# Reworking a Helical Minibinder for a DUF3759 Domain-Containing Protein

The target is the DUF3759 domain-containing protein from *Trebonia kvetii*.

Target sequence: MLASPWCPHTGATRFLLLSRYGARAQWIKFGPMGLFSHHHARDAYDQVYGGGRPPHEVTHELLAGAAAFEAMRMYEHHRERQGIPEHHELAKELLAGFAAAEIEKHFENNRYGHLNHRDARRLAEQQAEYLWQERHGR

Starting binder sequence: MKELKEIIKKAFPKINPKLAKKVIKFLEEAYKKGNPKIKEAIKKLIKFKKKGPSDYEMFKEIFDIVLDIMSS

Predicted structure:
Amino acid sequence: MLASPWCPHTGATRFLLLSRYGARAQWIKFGPMGLFSHHHARDAYDQVYGGGRPPHEVTHELLAGAAAFEAMRMYEHHRERQGIPEHHELAKELLAGFAAAEIEKHFENNRYGHLNHRDARRLAEQQAEYLWQERHGR
Amino acid sequence: MKELKEIIKKAFPKINPKLAKKVIKFLEEAYKKGNPKIKEAIKKLIKFKKKGPSDYEMFKEIFDIVLDIMSS
């Protein structure tokens, strides 16, 4: 507890804020949702789409990160060909929808029976929106 | 526009019905403004539908076309 005036937020939140600069990122998650930054989502993509991880070892976070990264790859390919979309909010929602579509495709093969379909889809949508915000500073 | 709406509604229900409505609204507004890419999009999607694509493949085609219209 801080010795100064009473802190308005929880102690758990303050500890995460104090560690935001540290090398401890490798064992401390940012936020409760387990969302990946660009580099971690790329690693997830390589493990799932590149075959580096057996399906039974895949978690919701890994699958969602991989799906969201694939969606971002397709968006970036379009952006390089045709420019930045004018309707940022709808473009972000389309990206999240594409991540959800990737999840639906993964579950069609019945390889992820140990995972909850709806949880994976929801997390992938959140992950895609996070990558969007990281890319565009929003 | 009628066929375009049906294609979108079919492709999106597994993913996000609310997103389908937003996409259709956006395309209707672009159509009212006379965006020439809308007529091309309708022809392209009807032709693509005849190939018998999966729902995933149809969504990817719609995704690319809508982003292209947004960039015009």
């Amino acid at each position: 507890m801080l010795a100064s005036p009473w802190c308005p937020h929880t102690g758990a939140t303050r500890f995460l804020l104090l560690s935001r600069y540290g090398a401890r990122a490798q064992w401390i998650k940012f936020g409760p949702m387990g969302l990946f930054s660009h580099h971690h989502a790329r690693d997830a993509y390589d493990q799932v789409y590149g075959g580096g991880r057996p399906p039974h070892e895949v978690t919701h976070e890994l699958l969602a990160g991989a799906a969201a990264f694939e969606a971002m790859r397709m968006y970036e390919h379009h952006r390089e060909r045709q420019g930045i979309p004018e309707h940022h909010e709808l473009a972000k929602e389309l990206l999240a929808g594409f991540a959800a579509a990737e999840i639906e495709k993964h579950f069609e093969n019945n390889r992820y029976g140990h995972l909850n379909h709806r949880d994976a889809r929801r997390l992938a949508e959140q992950q895609a929106e996070y990558l969007w915000q990281e890319r565009h500073g929003r | 526009m009628k066929e375009l709406k049906e294609i979108i509604k079919k492709a999106f229900p597994k993913i996000n019905p609310k997103l389908a409505k937003k996409v259709i609204k956006f395309l209707e507004e672009a159509y009212k403004k006379g965006n020439p890419k809308i007529k091309e999009a309708i022809k392209k999607l009807i032709k693509f539908k005849k190939k018998g694509p999966s729902d995933y493949e149809m969504f990817k085609e719609i995704f690319d076309i809508v982003l292209d219209i947004m960039s015009s």

Structures and binding outcomes alike are predictions from computed models of the target and binder together; none of them was measured.

## 1. K22H + M70H

K22H + M70H is worth a look, because it is predicted to impair binding to the target. In the starting design, K22 on helix 2 formed a salt bridge with the target's E93, and M70 on helix 4 lay against the target's H87, L90, A91 and L94. H22 kept only a hydrogen bond to E93, while H70 turned to P85, E86 and H88. A likely reason is that polar histidine replaces greasy methionine poorly beside leucines. The starting design remained the current lead.

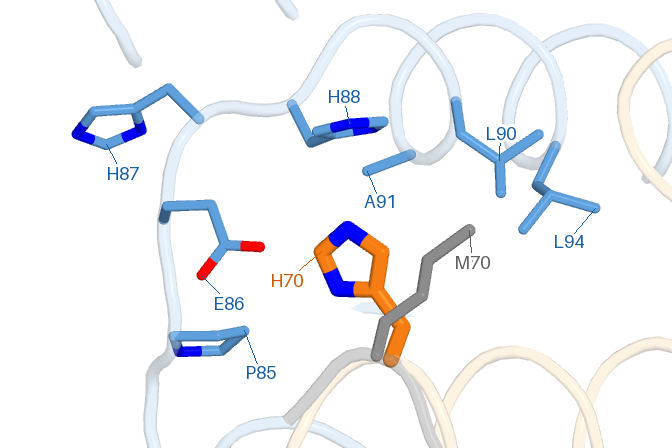
Close-up of M70H, with the old side chain in gray, the new one in orange and the target's P85, E86, H87, H88, L90, A91 and L94 in blue. These views use one predicted model apiece and draw its polar contacts as dashes; the discussion ignores those that don't recur across predictions.

## 2. V23W + D68Y + S71A

The next variant combined V23W, D68Y and S71A, and it was predicted to bind more weakly than the current lead. V23 on helix 2 had only grazed the target's L90 and L94; W23 pressed firmly on L94. On helix 4, Y68 still made only slight contact with Q82, and A71 rested on Q82. Meanwhile the binder's F12 and L19 both lost L94, and I15 lost G97. Tryptophan's bulk may have crowded its neighbors, though three replacements came together. None was carried forward.

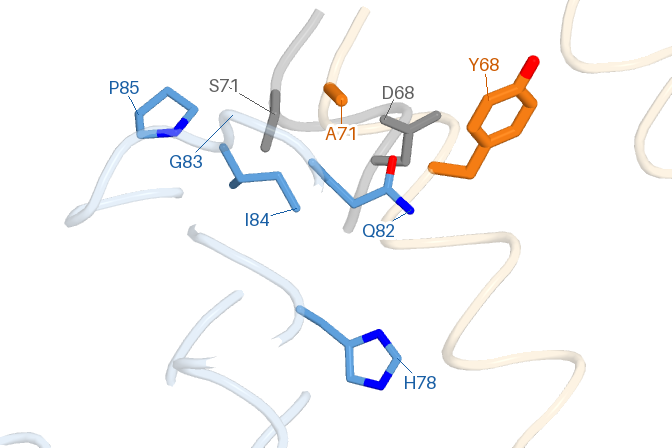
Close-up of S71A and D68Y, with the target's H78, Q82, G83, I84 and P85.

## 3. F12W + F26S + F63L

Introduced into the binder together, F12W, F26S and F63L give a predicted affinity that is compromised. Before the change, three phenylalanines gripped the target's greasy surface: F12 (helix 1) on L94, F26 (helix 2) on H87 and L90, and F63 (helix 4) on M74, Y75, L94 and F98. With the replacements, the model no longer settled on a reliable placement, so there are no new contacts to interpret. Losing aromatic surface at 26 and 63 probably contributed. The current lead stood.

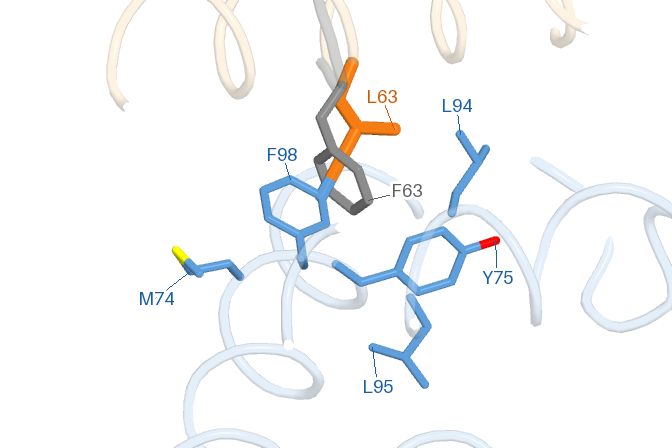
Close-up of F63L, with the target's M74, Y75, L94, L95 and F98.

## 4. V23E + K60L + D68V

For the V23E + K60L + D68V variant, predicted affinity for the target falls relative to the current lead. L60 on helix 4 kept its lysine predecessor's contact with the target's F98 and added M74. E23 lay against L94, and V68 only brushed Q82. Elsewhere, F12 lost L94 and Y56 lost F98. Glutamate's charge is a plausible liability beside a leucine, but the three effects cannot be separated. The variant was set aside.

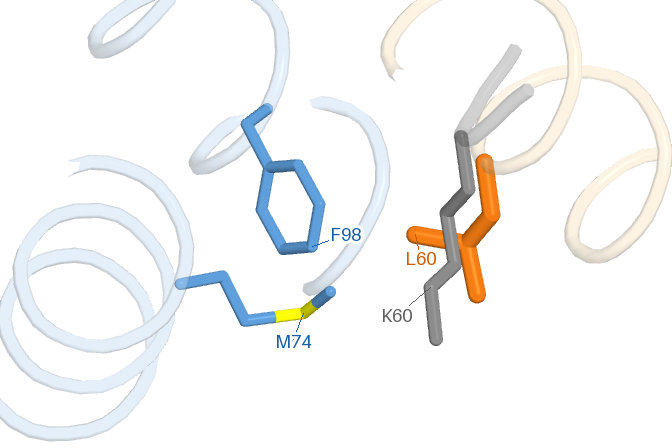
Close-up of K60L, with the target's M74 and F98.

## 5. Y56H + D68S

Predicted affinity for the Y56H + D68S variant stays about the same. Y56, on helix 4, had touched the target's F98, A101, E102 and K105 and hydrogen-bonded to E102. H56 gave up F98 but kept A101, K105 and the hydrogen bond. S68 gained a hydrogen bond to Q82. Histidine, like tyrosine, is an aromatic ring that can hydrogen-bond, which may be why the exchange cost so little. With no gain, the current lead was unchanged.

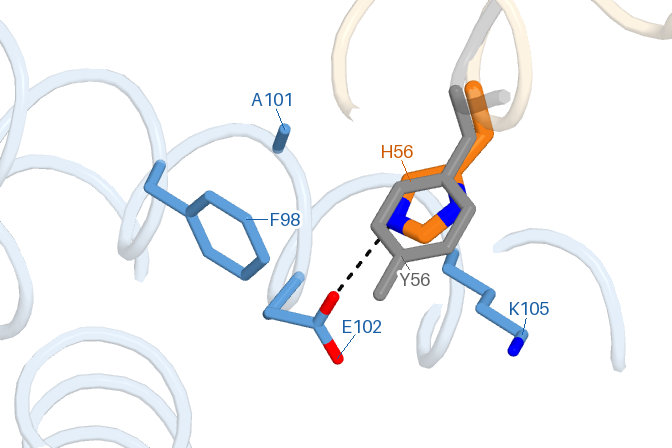
Close-up of Y56H, with the target's F98, A101, E102 and K105.

## 6. I38V + I42E + Y56H

I38V + I42E + Y56H is worth a look, because it is predicted to improve binding to the target. H56 again kept its hydrogen bond to the target's E102, alongside A101 and K105. Positions 38 and 42, on helix 3, had no steady contact with the target before or after. Since Y56H had made no clear difference in company with D68S, the helix 3 pair may matter, but no variant isolates it and the contacts do not explain the gain. All three replacements were carried into a new current lead.

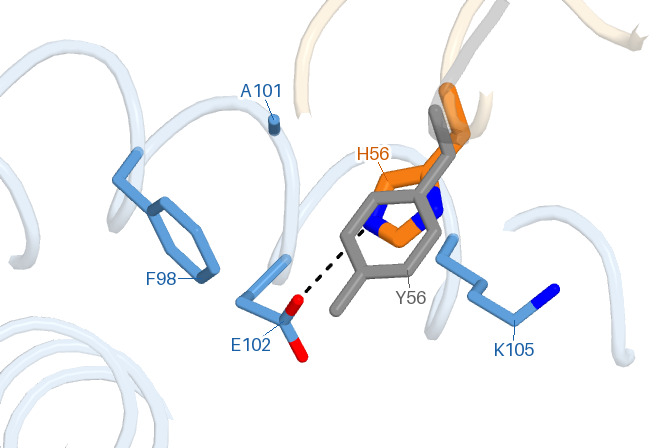
Close-up of Y56H in the variant that also carries I38V and I42E, with the target's F98, A101, E102 and K105.

## 7. V66T + M70Y

The variant with V66T and M70Y was predicted to bind more weakly than the current lead. Both residues sit on helix 4. T66 still touched the target's L94, as V66 had. M70 had reached P85, H87, L90 and A91, with a backbone-to-backbone hydrogen bond to E86; Y70 kept only L90 and A91 and bonded to the backbone of H88. Tyrosine's rigid ring may fit less well here than methionine's flexible chain. Neither replacement was kept.

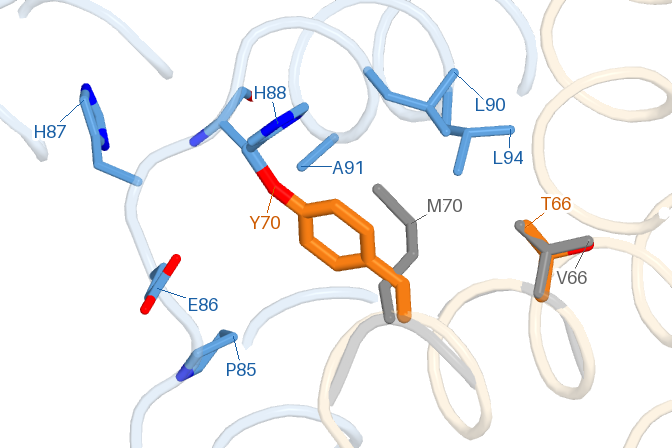
Close-up of M70Y and V66T, with the target's P85, E86, H87, H88, L90, A91 and L94.

## 8. L19F + S71R

Introduced into the binder, L19F + S71R gives a predicted affinity that is severely compromised. F19, on helix 2, held the target's E93 and L94 and added G97, so its own contacts grew. R71, near the end of helix 4, kept Q82 but lost the serine's hydrogen bond to the backbone of G83. The whole binder also shifted on the target. Both new side chains are much larger than the old ones, and that bulk may have forced the shift. The current lead held.

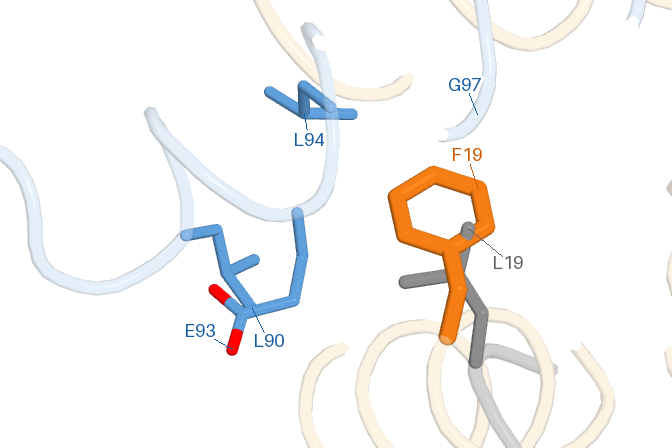
Close-up of L19F, with the target's L90, E93, L94 and G97.

## 9. K2E + S71A + S72D

For the K2E + S71A + S72D variant, predicted affinity stays roughly level with the current lead. Position 2, on helix 1, had no steady target contact with either residue. A71 still touched the target's Q82 without the serine's hydrogen bond to G83, and D72 lost a faint contact with E86. The binder's D64 gained a hydrogen bond to H78, which may have offset the loss. The lead was retained.

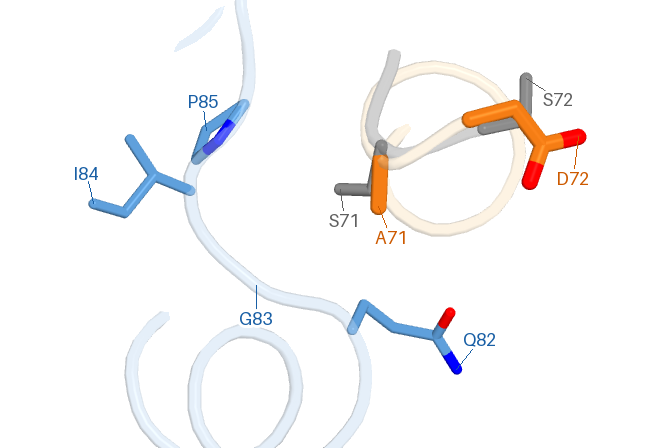
Close-up of S71A and S72D, with the target's Q82, G83, I84 and P85.

## 10. L19F + D64L

Predicted affinity for the L19F + D64L variant goes down. F19 kept the target's E93 and L94 and added L90. On helix 4, D64 had only skimmed H78; L64 instead lay against M74, as did the neighboring K60. So the variant lost despite added contacts. Phenylalanine's extra size at 19 is again a possible cause, although D64L also removed a negative charge. Neither replacement went forward.

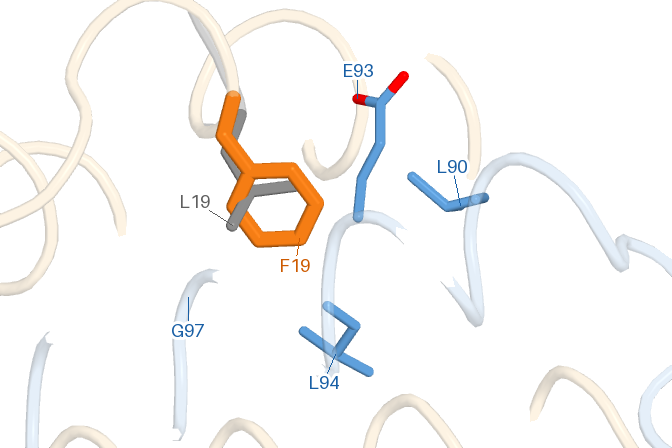
Close-up of L19F in the variant that also carries D64L, with the target's L90, E93, L94 and G97.

## 11. K2E + K51A + H56Y

K2E + K51A + H56Y is worth a look, because it is not predicted to move binding to the target appreciably. Y56 regained the target's F98 and kept A101, E102 and K105, including the hydrogen bond to E102. Positions 2 and 51 had no steady target contact before or after. The result fits the earlier exchange in the other direction: either aromatic seems to serve at 56. The current lead, with H56, stayed in place.

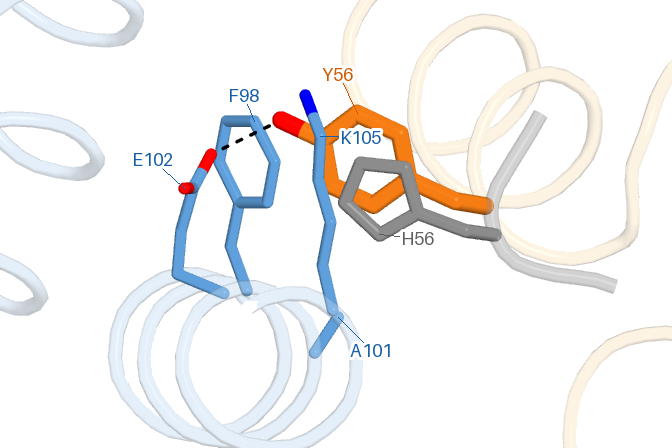
Close-up of H56Y, with the target's F98, A101, E102 and K105.

## 12. K14N + N16S + K33S

With K14N, N16S and K33S in place, the binder was predicted to bind about as strongly as the current lead. K14, on helix 1, had lightly touched the target's E104 and R121; at N14 the binder's backbone, not the new side chain, hydrogen-bonded to R121. Positions 16 and 33 had no steady contact in either version. F12 lost its hold on L94, yet the prediction barely changed. Edits away from the interface often matter little, and these were not adopted.

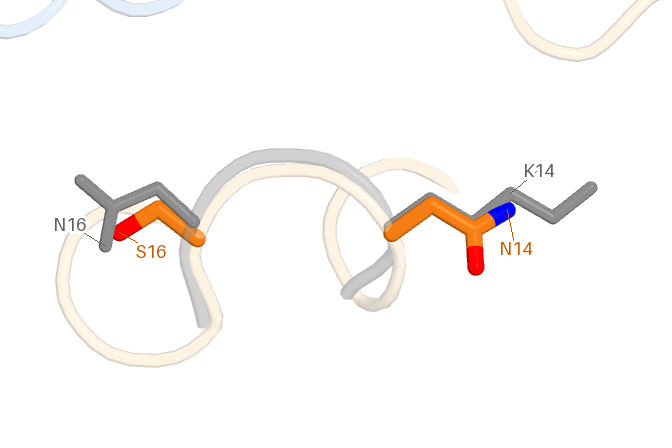
Close-up of K14N and N16S, with no target residue close enough to be drawn.

## 13. L19Y + M70I + S71M

Introduced into the binder, L19Y + M70I + S71M gives a predicted affinity that is compromised. Y19 kept the target's E93 but exchanged L94 for G97. I70 held only L90, losing P85, H87, A91 and the backbone bond to E86. M71, by contrast, spread over Y75, H78, R79, Q82 and P85. Isoleucine is shorter than methionine, which may explain the lost reach at 70; the new contacts at 71 did not make up the difference. The current lead survived.

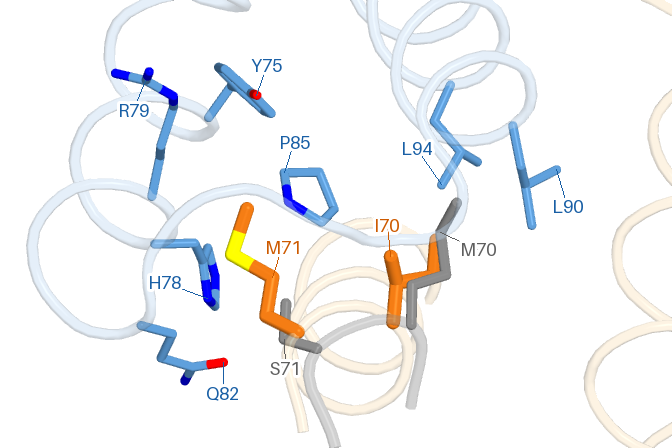
Close-up of M70I and S71M, with the target's Y75, H78, R79, Q82, P85, L90 and L94.

## 14. P13K + V66A

For the P13K + V66A variant, predicted affinity rises far above that of the current lead. Position 13, on helix 1, had no steady target contact as proline or as lysine. A66 only grazed the target's L94, where V66 had rested firmly. Yet V23 now settled on L94, L67 reached P85, and the backbone of I15 hydrogen-bonded to R121. The smaller alanine may have let neighbors sit closer, but the two replacements were never separated. Both were carried into the new current lead.

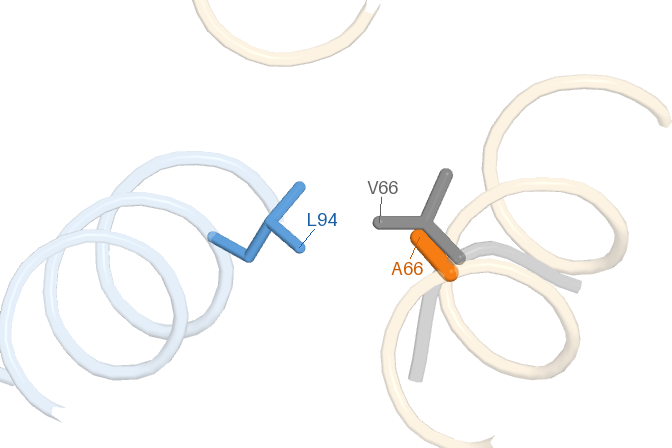
Close-up of V66A, with the target's L94.

## 15. K22Y + M70K

Predicted affinity for the K22Y + M70K variant goes down sharply. The lead's K22 formed a salt bridge with the target's E93, and M70 covered P85, H87, L90, A91 and L94. With both replaced, the model gave no dependable placement, so no new contacts can be read. Putting lysine's charge among greasy target residues is a likely problem at 70, while K22Y removed a charge that complemented E93. The current lead was kept.

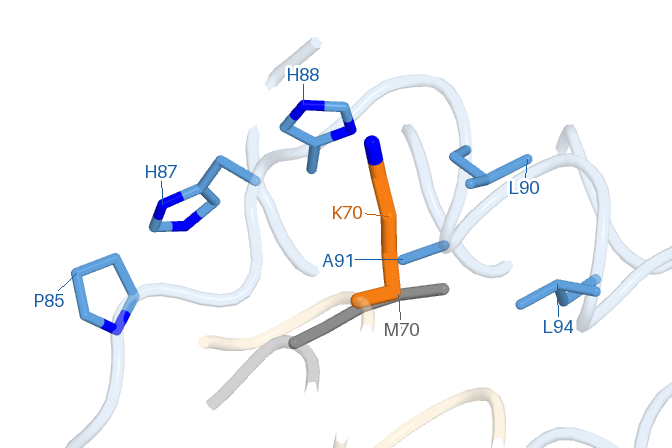
Close-up of M70K, with the target's P85, H87, H88, L90, A91 and L94.

## 16. F26V + F63Y + A66G

F26V + F63Y + A66G is worth a look, because it is predicted to impair binding to the target. V26 kept the target's H87 and L90. Y63 held L94 and F98, gained L95 and a hydrogen bond to the backbone of A71, but lost M74 and Y75. G66 lost even alanine's faint touch on L94. Tyrosine's polar hydroxyl may suit this greasy pocket less well than plain phenylalanine, though the trio was tested only together. The current lead was not replaced.

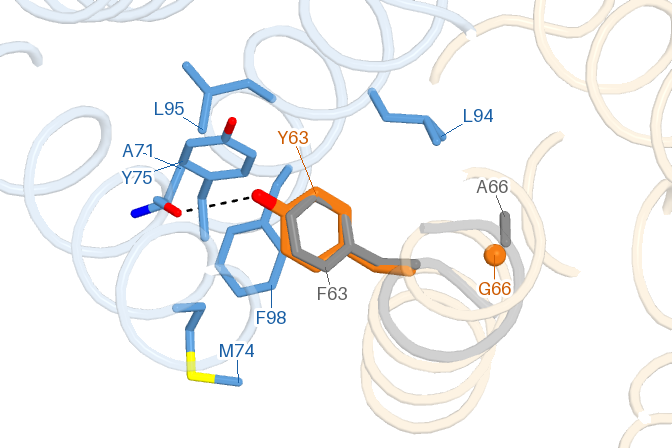
Close-up of F63Y and A66G, with the target's A71, M74, Y75, L94, L95 and F98.

## The best design

The best design overall was the P13K + V66A variant, which also carries I38V, I42E and Y56H. It is predicted to bind far more strongly than the starting design.

Final binder sequence: MKELKEIIKKAFKKINPKLAKKVIKFLEEAYKKGNPKVKEAEKKLIKFKKKGPSDHEMFKEIFDIALDIMSS

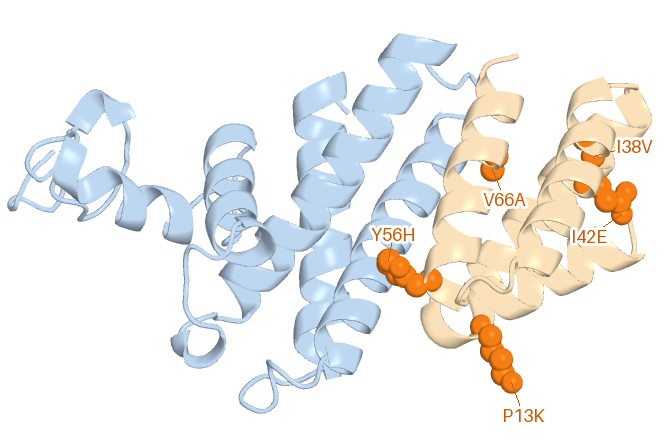
The whole final complex, with the target in pale blue, the binder in pale orange, and the side chains that differ from the starting design as orange spheres.

## What this target wants from a binder

The predictions favor a greasy core with polar contacts around it. The binder's F12, L19, F26, F63 and M70 cover the target's leucine-rich helix around L90 and L94, while I15 and F59 sit near G97 and A101. I15 and F59 were never varied, so their importance is inferred from contacts alone.

At 70, the predictions favor methionine: histidine, tyrosine, isoleucine and lysine all appeared in losing variants, though never alone. Leucine is favored at 19, where phenylalanine and tyrosine fared poorly in company, and phenylalanine at 26 and 63. At 66, small alanine came with the largest gain, shared with P13K; threonine and glycine appeared only in losing sets.

Around this core, K22 is best kept to pair with E93, and position 56 accepts tyrosine or histidine, both of which bond to E102. D64 forms a salt bridge with R81 in the final model, a reason to keep it acidic. At 68 and 71, small side chains look safer: serine at 68 and alanine at 71 each appeared in a variant that held level, whereas bulkier choices appeared only in losing ones.

What to avoid is charge set against the leucines, extra bulk at 19, and the assumption that more contacts mean tighter binding. Residues away from the target deserve attention too, since both predicted improvements included changes there that the contacts cannot explain.